Biochemist: An arginine sits on a loop in the middle of this site, close to an aspartate and a leucine. The target is the MPN domain of UPF0758 protein Tbd_2588 from Thiobacillus denitrificans, and the binder is an antibody Fv, numbered sequentially along each chain.

Target: ALSSPAAVRDYLRLILRDKEYEVFCCVFLNAQNRVIAVEELFRGTLTQTSVYPREIVKRALAHNAAAMILAHNHPSGVNEPSQADRSLTRRLAEALALVDIRVLDHFIIAGASALSFAEAGHL

Starting Fv: VH: EVQLVESGGGLVQPGGSLRLSCAASGFTFSKRRMNWVRQAPGKGLEWVGQIRSKPNSYTTHYAESVKGRFTISRDDSKNSLYLQMNSLKTEDTAVYYCARNNYNPHNTIKYWGQGTTVTVSS VL: DIVMTQTPLSLSVTPGQPASISCKSSQSLLAKLISKWLNWVLQKPGQSPQRLIYELSKRDSGVPDRFSGSGSGTDFTLKISRVEAEDVGVYYCMQDVADPTFGQGTKLEIK

Computed backbone of the complex, before any changes:
């Protein structure tokens, strides 16, 4: 069961580490921070034009999420966020805050490693 | 300016019921989650429960100590938050505050009402 | 389910002297998330609670710069560099990453 952010990190690493293309996933959480759904929402290079805050907000509201964890992988193995990754994360966090949904973290899965935006000070 | 005003407190016997109200102004009430927080005489603050906003389907959740006995509701057309308290116990004696989170990505409770006093005694 | 533990529960301070209040959270994994939703709340005598510090270390509007918040992991601290008479009241740490929970409160009095 996915009952904590650490358990979510391990799960996301398991499902994303071997993908040969970029995948953007959202983990939807209730008010007690328990996982209520996990969705893969985009495949391919992440850009401002490929991941739309409006669509993420719609999915979060459909699940009645109180909070979210974002995740994507870097097939290259580089576990540092790009400028695009940082900008997208900020935009999503701001948009979701307008509807009272919190972004708790964003994980980058790069092979065997996982970087947390929250732990790295990016969030 | 954000204002929150509680009312409806009073004296009630154990086993009784009471309904508290909180009148809100100065913000778009329907888009904000709302909380009830209480403080027993001489004690600290204790969160009671929360109701989510209209975009979040008005879902509610409660502290274990009140679950099943207390019900939070809201009427967005009246900018009002309610706390229905049933099967009251002497331990429920407290000042009850309504409270609202601020609006930012790391939002937390910022706005508090003046409180309304509930006394449960025989 | 996150327990917040404050020490001390009471302080008596000579005006002009510093004060320090400690707060610890019960969950280490959520603690890395807690720092951004860690707040300090002040309740002055006869008044409603009011937020003092948010996002671990940011002062609310009108809060003097003698107040500072800090911490990491599960350990958080509120410091008052020079206590003044208007600082009396009960200070609570609280987290709002999950269902809000408060510390027990620390009563600050002037000697």
């Amino acid at each position: 069961a996915l009952s904590s952010p650490a358990a979510v990190r391990d799960y996301l690493r398991l499902i994303l580490r071997d993908k040969e293309y970029e995948v953007f996933c959202c983990v939807f959480l209730n008010a007690q921070n328990r996982v209520i759904a996990v969705e893969e929402l985009f495949r391919g290079t992440l850009t401002q034009t490929s991941v739309y805050p409006r669509e993420i907000v719609k999915r979060a509201l459909a699940h009645n999420a109180a909070a979210m964890i974002l995740a994507h992988n870097h097939p290259s193995g580089v576990n540092e966020p790009s400028q695009a990754d940082r900008s997208l994360t900020r935009r999503l966090a701001e948009a979701l805050a307008l509807v009272d949904i919190r972004v708790l973290d964003h994980f980058i899965i790069a092979g065997a490693s996982a970087l947390s935006f929250a732990e790295a000070g990016h969030l | 300016e954000v204002q929150l005003v509680e009312s409806g407190g009073g004296l009630v016997q154990p086993g009784g019921s009471l309904r508290l109200s909180c009148a809100a102004s100065g913000f778009t009430f329907s888009k904000r989650r709302m909380n009830w927080v209480r403080q027993a005489p001489g004690k600290g603050l204790e969160w009671v429960g929360q109701i989510r906003s209209k975009p979040n389907s008005y879902t509610t959740h409660y502290a274990e100590s009140v679950k099943g006995r207390f019900t939070i509701s809201r009427d967005d057309s009246k900018n009002s938050l309610y706390l229905q308290m049933n099967s009251l116990k002497t331990e429920d004696t407290a000042v009850y505050y309504c409270a609202r989170n601020n609006y930012n990505p790391h939002n937390t409770i910022k706005y508090w009402g003046q409180g309304t006093t509930v006394t449960v005694s025989s | 389910d996150i327990v917040m533990t404050q020490t001390p529960l009471s302080l008596s301070v000579t005006p002009g002297q510093p004060a320090s209040i400690s707060c610890k959270s019960s969950q280490s994994l959520l603690a890395k998330l807690i720092s951004k939703w860690l707040n300090w709340v002040l309740q002055k005598p006869g008044q409603s609670p009011q937020r003092l510090i948010y996002e671990l270390s940011k002062r609310d509007s009108g809060v003097p710069d003698r107040f500072s918040g800090s911490g990491s992991g599960t350990d958080f601290t509120l410091k008052i560099s020079r206590v003044e008479a208007e600082d009396v009241g009960v200070y609570y740490c609280m987290q709002d990453v999950a269902d809000p929970t408060f510390g027990q409160g620390t009563k600050l009095e002037i000697k």

Structural biologist: That arginine is target Arg102. Every structure and binding verdict here comes from prediction, not measurement. Each candidate is built on and compared with the template, the best design so far.

Biochemist: What does heavy-chain Asn56Arg/light-chain Lys32Glu do?

Structural biologist: It underperforms in silico. Asn56 hydrogen-bonds to the backbone of target Val99, and Lys32 forms a salt bridge with target Glu119. Reversing that charge probably causes repulsion, but the new pose is uncertain and either mutation could be responsible.

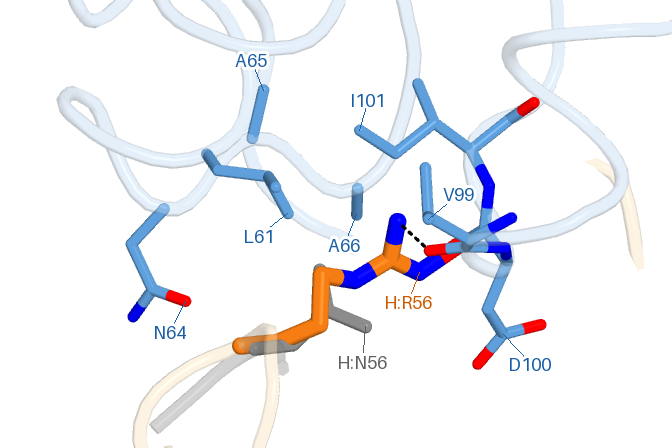
Heavy-chain Asn56Arg, with the old side chain gray, the new one orange, and target residues including Val99 and Asp100 blue. Dashes in these pictures mark polar contacts in a single prediction; the discussion ignores those that don't recur across predictions.

Biochemist: And light-chain Trp37Leu/Val97Ile?

Structural biologist: That is expected to reduce affinity. Trp37 rests against target Arg102 and Leu104, while the Val97 backbone hydrogen-bonds to target Asn33. Leucine may cover too little surface, though the new contacts are unresolved.

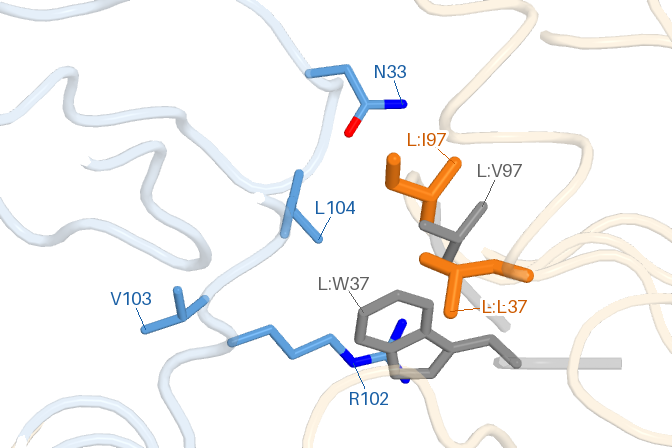
Light-chain Trp37Leu/Val97Ile beside target Asn33, Arg102 and Leu104.

Biochemist: How about heavy-chain Pro105Leu/light-chain Asp96Thr?

Structural biologist: The pair is predicted to be harmful. Pro105 only grazes target Ala97, but Asp96 holds target Arg102 through a salt bridge and a backbone hydrogen bond. No reliable pose emerges, so blaming the lost charge is an inference.

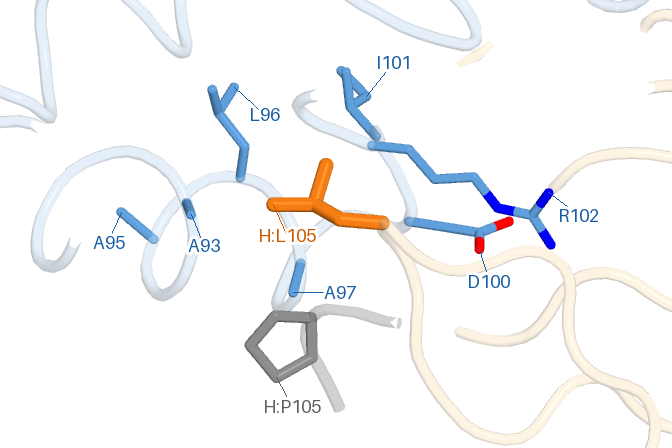
Heavy-chain Pro105Leu overlaid on the template's pose, near target Ala93 and Ala97.

Biochemist: What happens with light-chain Leu29Val/Trp37Met?

Structural biologist: A weaker binder is expected. Leu29 lightly brushes target Ser4, so the likelier cost is trading tryptophan's flat ring for flexible methionine. Neither replacement can be placed with confidence.

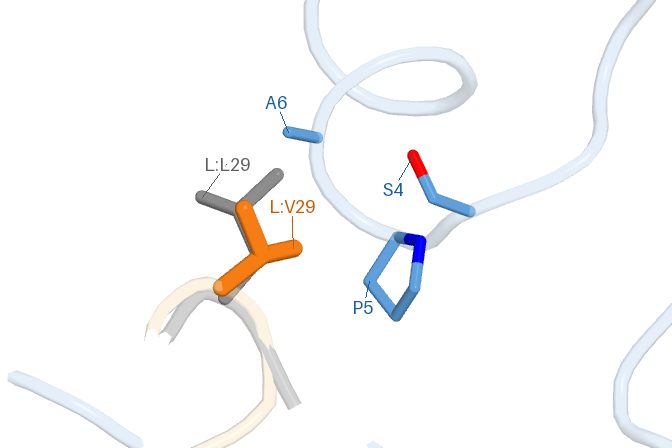
Light-chain Leu29Val overlaid on the template's pose, near target Ser4 and Pro5.

Biochemist: And light-chain Val97Leu?

Structural biologist: It outperforms the start in silico and becomes the template. Leu97 keeps the backbone hydrogen bond to target Asn33, adds one to target Arg102, and reaches target Leu104. Branching farther from the main chain may let the loop settle closer.

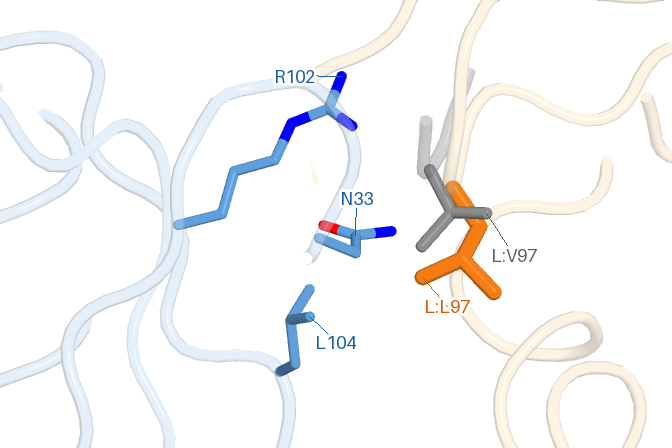
Light-chain Val97Leu with target Asn33, Arg102 and Leu104.

Biochemist: What about heavy-chain His106Leu/light-chain Trp37Gly?

Structural biologist: Affinity is expected to fall sharply. His106 scarcely meets target Leu123, whereas glycine removes the whole ring lying against target Arg102 and Leu104. That gap is the plausible cause, although the resulting arrangement is unclear.

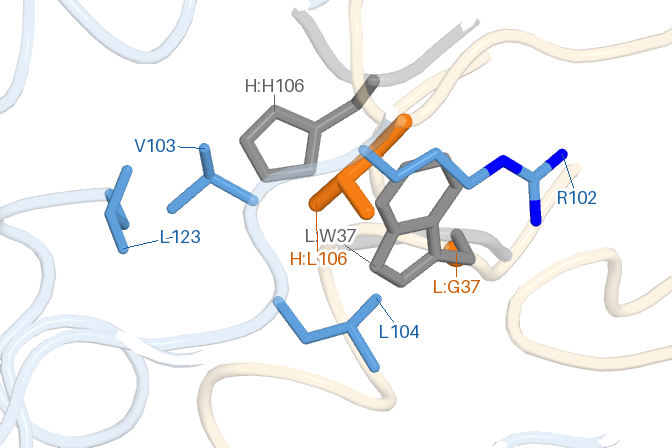
Heavy-chain His106Leu/light-chain Trp37Gly overlaid on the template's pose, with target Arg102, Leu104 and Leu123.

Biochemist: How does light-chain Lys36Tyr fare?

Structural biologist: It is predicted to be very harmful. Lys36 makes only glancing contact with target Leu123, and the tyrosine has no dependable placement. The contacts don't explain so large a loss.

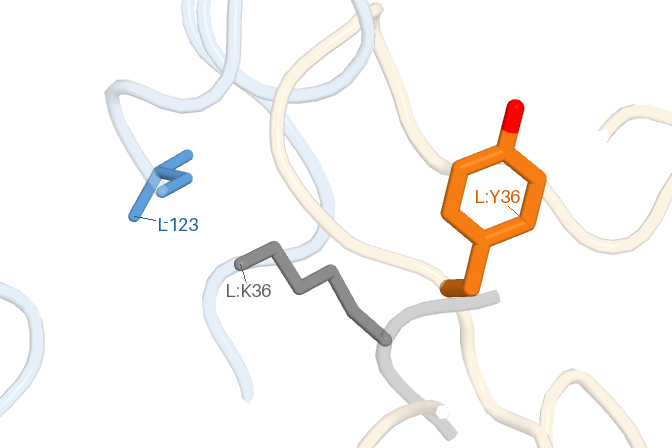
Light-chain Lys36Tyr overlaid on the template's pose, beside target Leu123.

Biochemist: And heavy-chain Arg52Gly?

Structural biologist: This candidate is expected to be a much weaker binder. Arg52 lies against target Ala66 and engages both the charge and the backbone of target Asp100. The new pose is doubtful, but glycine has no side chain for those jobs, which probably explains the drop.

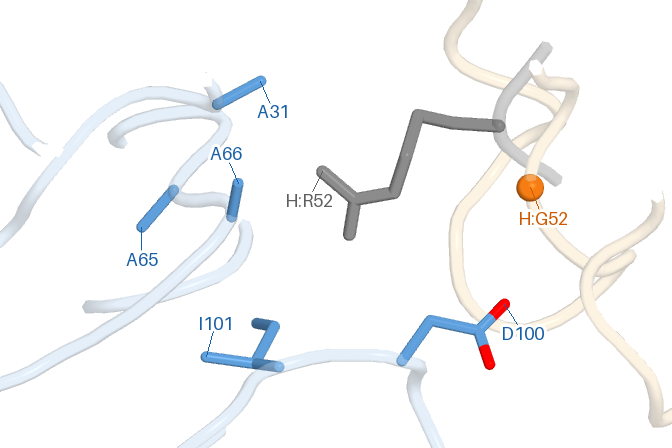
Heavy-chain Arg52Gly with target Ala66 and Asp100.

Biochemist: What comes of heavy-chain His106Phe/Asn107Trp?

Structural biologist: It underperforms badly in silico. His106 is peripheral, but Asn107 hydrogen-bonds to target Arg102 through both backbone and side chain. Bulky aromatics may disrupt that polar fit, though there is no trustworthy structure to show it.

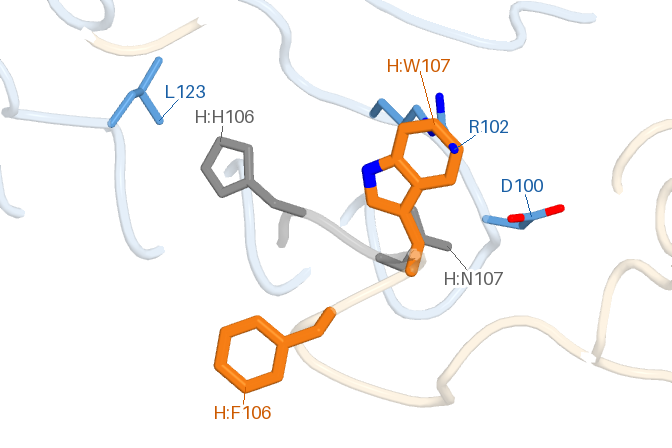
Heavy-chain His106Phe/Asn107Trp overlaid on the template's pose, with target Asp100, Arg102 and Leu123.

Biochemist: How about heavy-chain Arg33Gly/light-chain Asp96Thr?

Structural biologist: That is expected to reduce affinity greatly. Arg33 forms a salt bridge with target Asp100, as Asp96 does with target Arg102. Losing these pairings presumably outweighs any relief of repulsion between heavy-chain Arg33 and target Arg102. The new geometry is unsettled, and neither mutation is isolated.

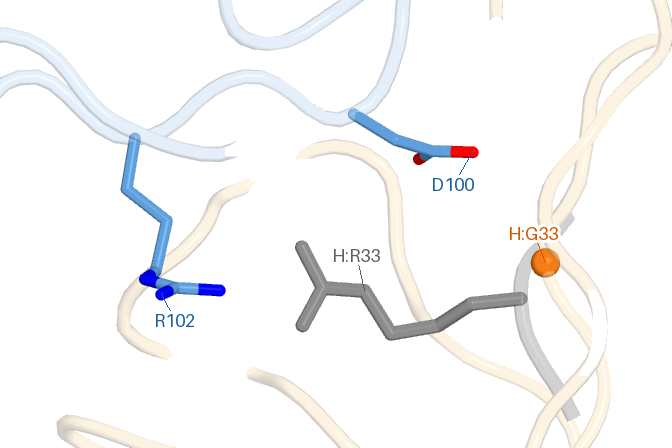
Heavy-chain Arg33Gly with target Asp100 and Arg102.

Biochemist: And light-chain Trp37Phe?

Structural biologist: It is predicted to be strongly harmful. Its contacts are uncertain, but as a lone mutation it suggests that aromatic character is insufficient. Tryptophan's broader ring may be needed to span target Arg102 and Leu104, which also fits the leucine, methionine and glycine candidates.

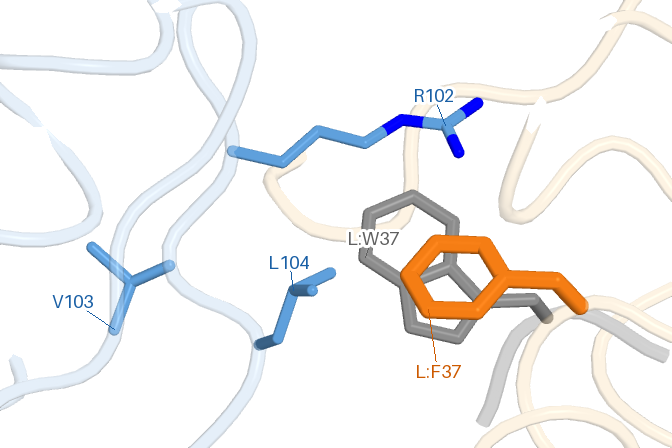
Light-chain Trp37Phe with target Arg102, Val103 and Leu104.

Biochemist: What does light-chain Leu33Tyr do?

Structural biologist: It is expected to enhance affinity greatly, and is carried forward. In the template, Leu33 leans on target Asp105. Tyr33 covers target Pro5, Leu104, Asp105 and Ala118, and hydrogen-bonds to that aspartate. A ring tipped with a hydroxyl seems suited to a nonpolar patch with an acidic edge. Meanwhile, light-chain Leu97 loses contact with target Leu104.

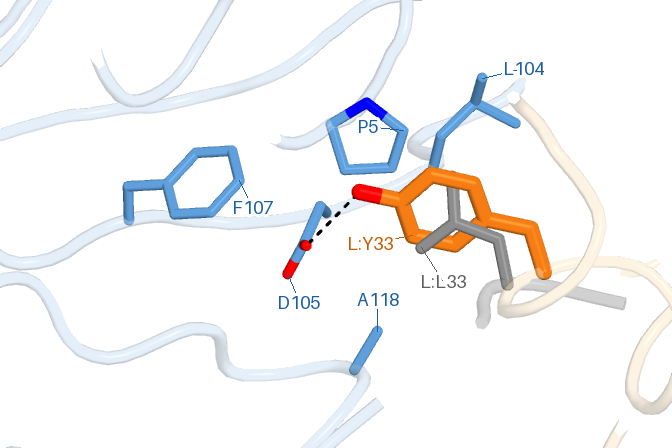
Light-chain Leu33Tyr with target Pro5, Leu104, Asp105 and Ala118.

Biochemist: And light-chain Tyr33Gly?

Structural biologist: A far weaker binder is expected. The complex cannot be modelled reliably, but removing tyrosine's packing and hydrogen bond probably leaves that patch bare.

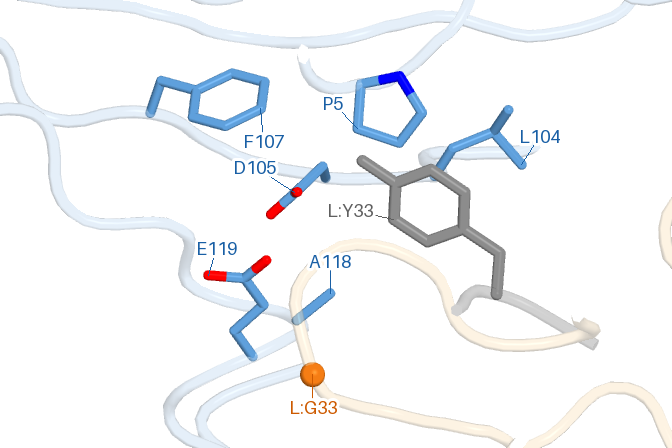
Light-chain Tyr33Gly overlaid on the template's pose, with target Pro5, Leu104, Asp105 and Ala118.

Biochemist: What about heavy-chain Asn104Ser/Pro105Val?

Structural biologist: The pair is predicted to be helpful and joins the template. Serine, like asparagine, only skims target Ala97. Pro105 by now contacts target Ala93, Glu94 and Ala97; valine keeps Ala93 and Glu94, while heavy-chain Pro55 gains contact with target Val99. Replacing rigid proline may let the Fv reseat, but neither mutation can take sole credit.

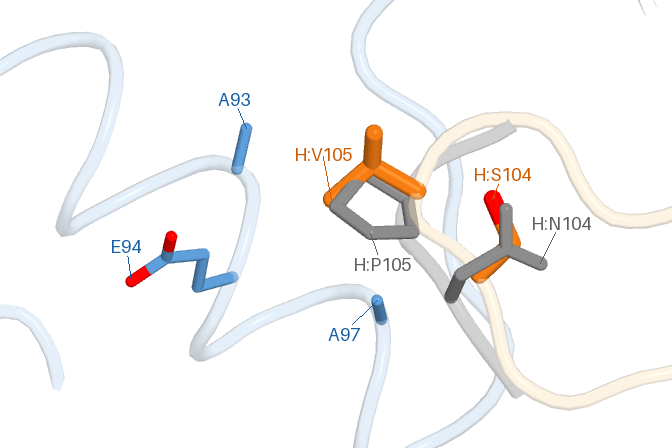
Heavy-chain Asn104Ser/Pro105Val with target Ala93, Glu94 and Ala97.

Biochemist: How does light-chain Leu97Gln fare?

Structural biologist: It underperforms by a wide margin in silico. Gln97 keeps the backbone hydrogen bond to target Arg102, bonds to target Asn33 through its side chain instead of its backbone, and touches target Leu104. Elsewhere, heavy-chain Arg33 gains a hydrogen bond to the target Asp100 backbone, and light-chain Lys32 loses its packing against target Glu119. These exchanges don't explain the drop, though partly burying a polar amide may be costly.

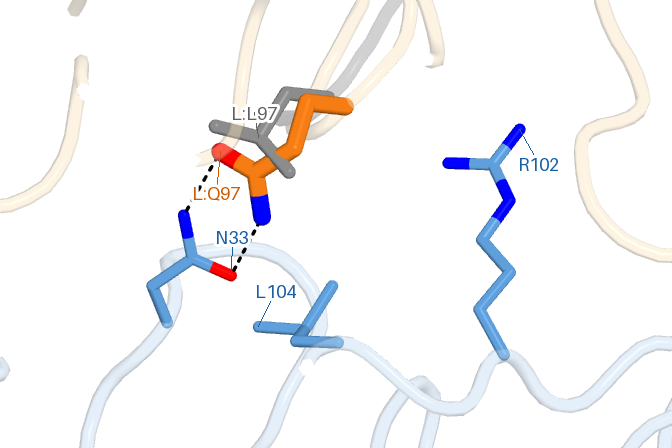
Light-chain Leu97Gln with target Asn33, Arg102 and Leu104.

Biochemist: Which design is best overall?

Structural biologist: The one combining heavy-chain Asn104Ser/Pro105Val with light-chain Leu33Tyr/Val97Leu. It is expected to be a much stronger binder than the start.

Final Fv: VH: EVQLVESGGGLVQPGGSLRLSCAASGFTFSKRRMNWVRQAPGKGLEWVGQIRSKPNSYTTHYAESVKGRFTISRDDSKNSLYLQMNSLKTEDTAVYYCARNNYSVHNTIKYWGQGTTVTVSS VL: DIVMTQTPLSLSVTPGQPASISCKSSQSLLAKYISKWLNWVLQKPGQSPQRLIYELSKRDSGVPDRFSGSGSGTDFTLKISRVEAEDVGVYYCMQDLADPTFGQGTKLEIK

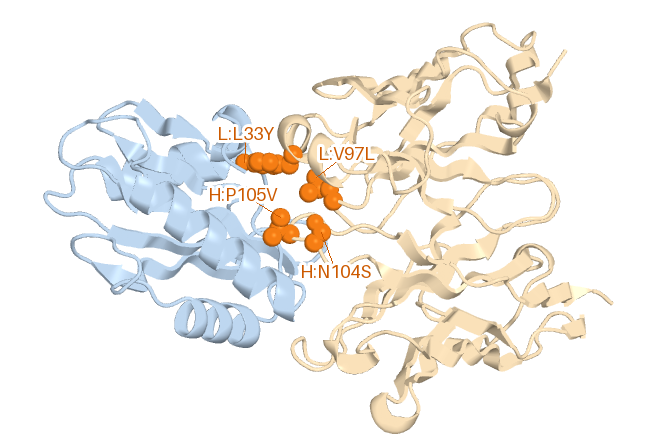
The final complex, with the target pale blue, the binder pale orange, and side chains that differ from the start as orange spheres.

Biochemist: So what does this target want from a binder?

Structural biologist: The predictions favor complementary charges around its central loop: heavy-chain Arg33 and Arg52 for target Asp100, and light-chain Asp96 for target Arg102, supported by hydrogen bonds from heavy-chain Asn107. They also favor particular aromatics, with light-chain Trp37 across target Arg102 and Leu104, and light-chain Tyr33 reaching target Asp105. Leucine is preferred at light-chain 97, and serine with valine at heavy-chain 104 and 105.

They argue against shrinking those aromatics, removing those charges, crowding heavy-chain 106 and 107 with large rings, or putting glutamine at light-chain 97. Light-chain Lys32, opposite target Glu119, is probably best kept, and so is light-chain Lys36, despite how little of the target it touches.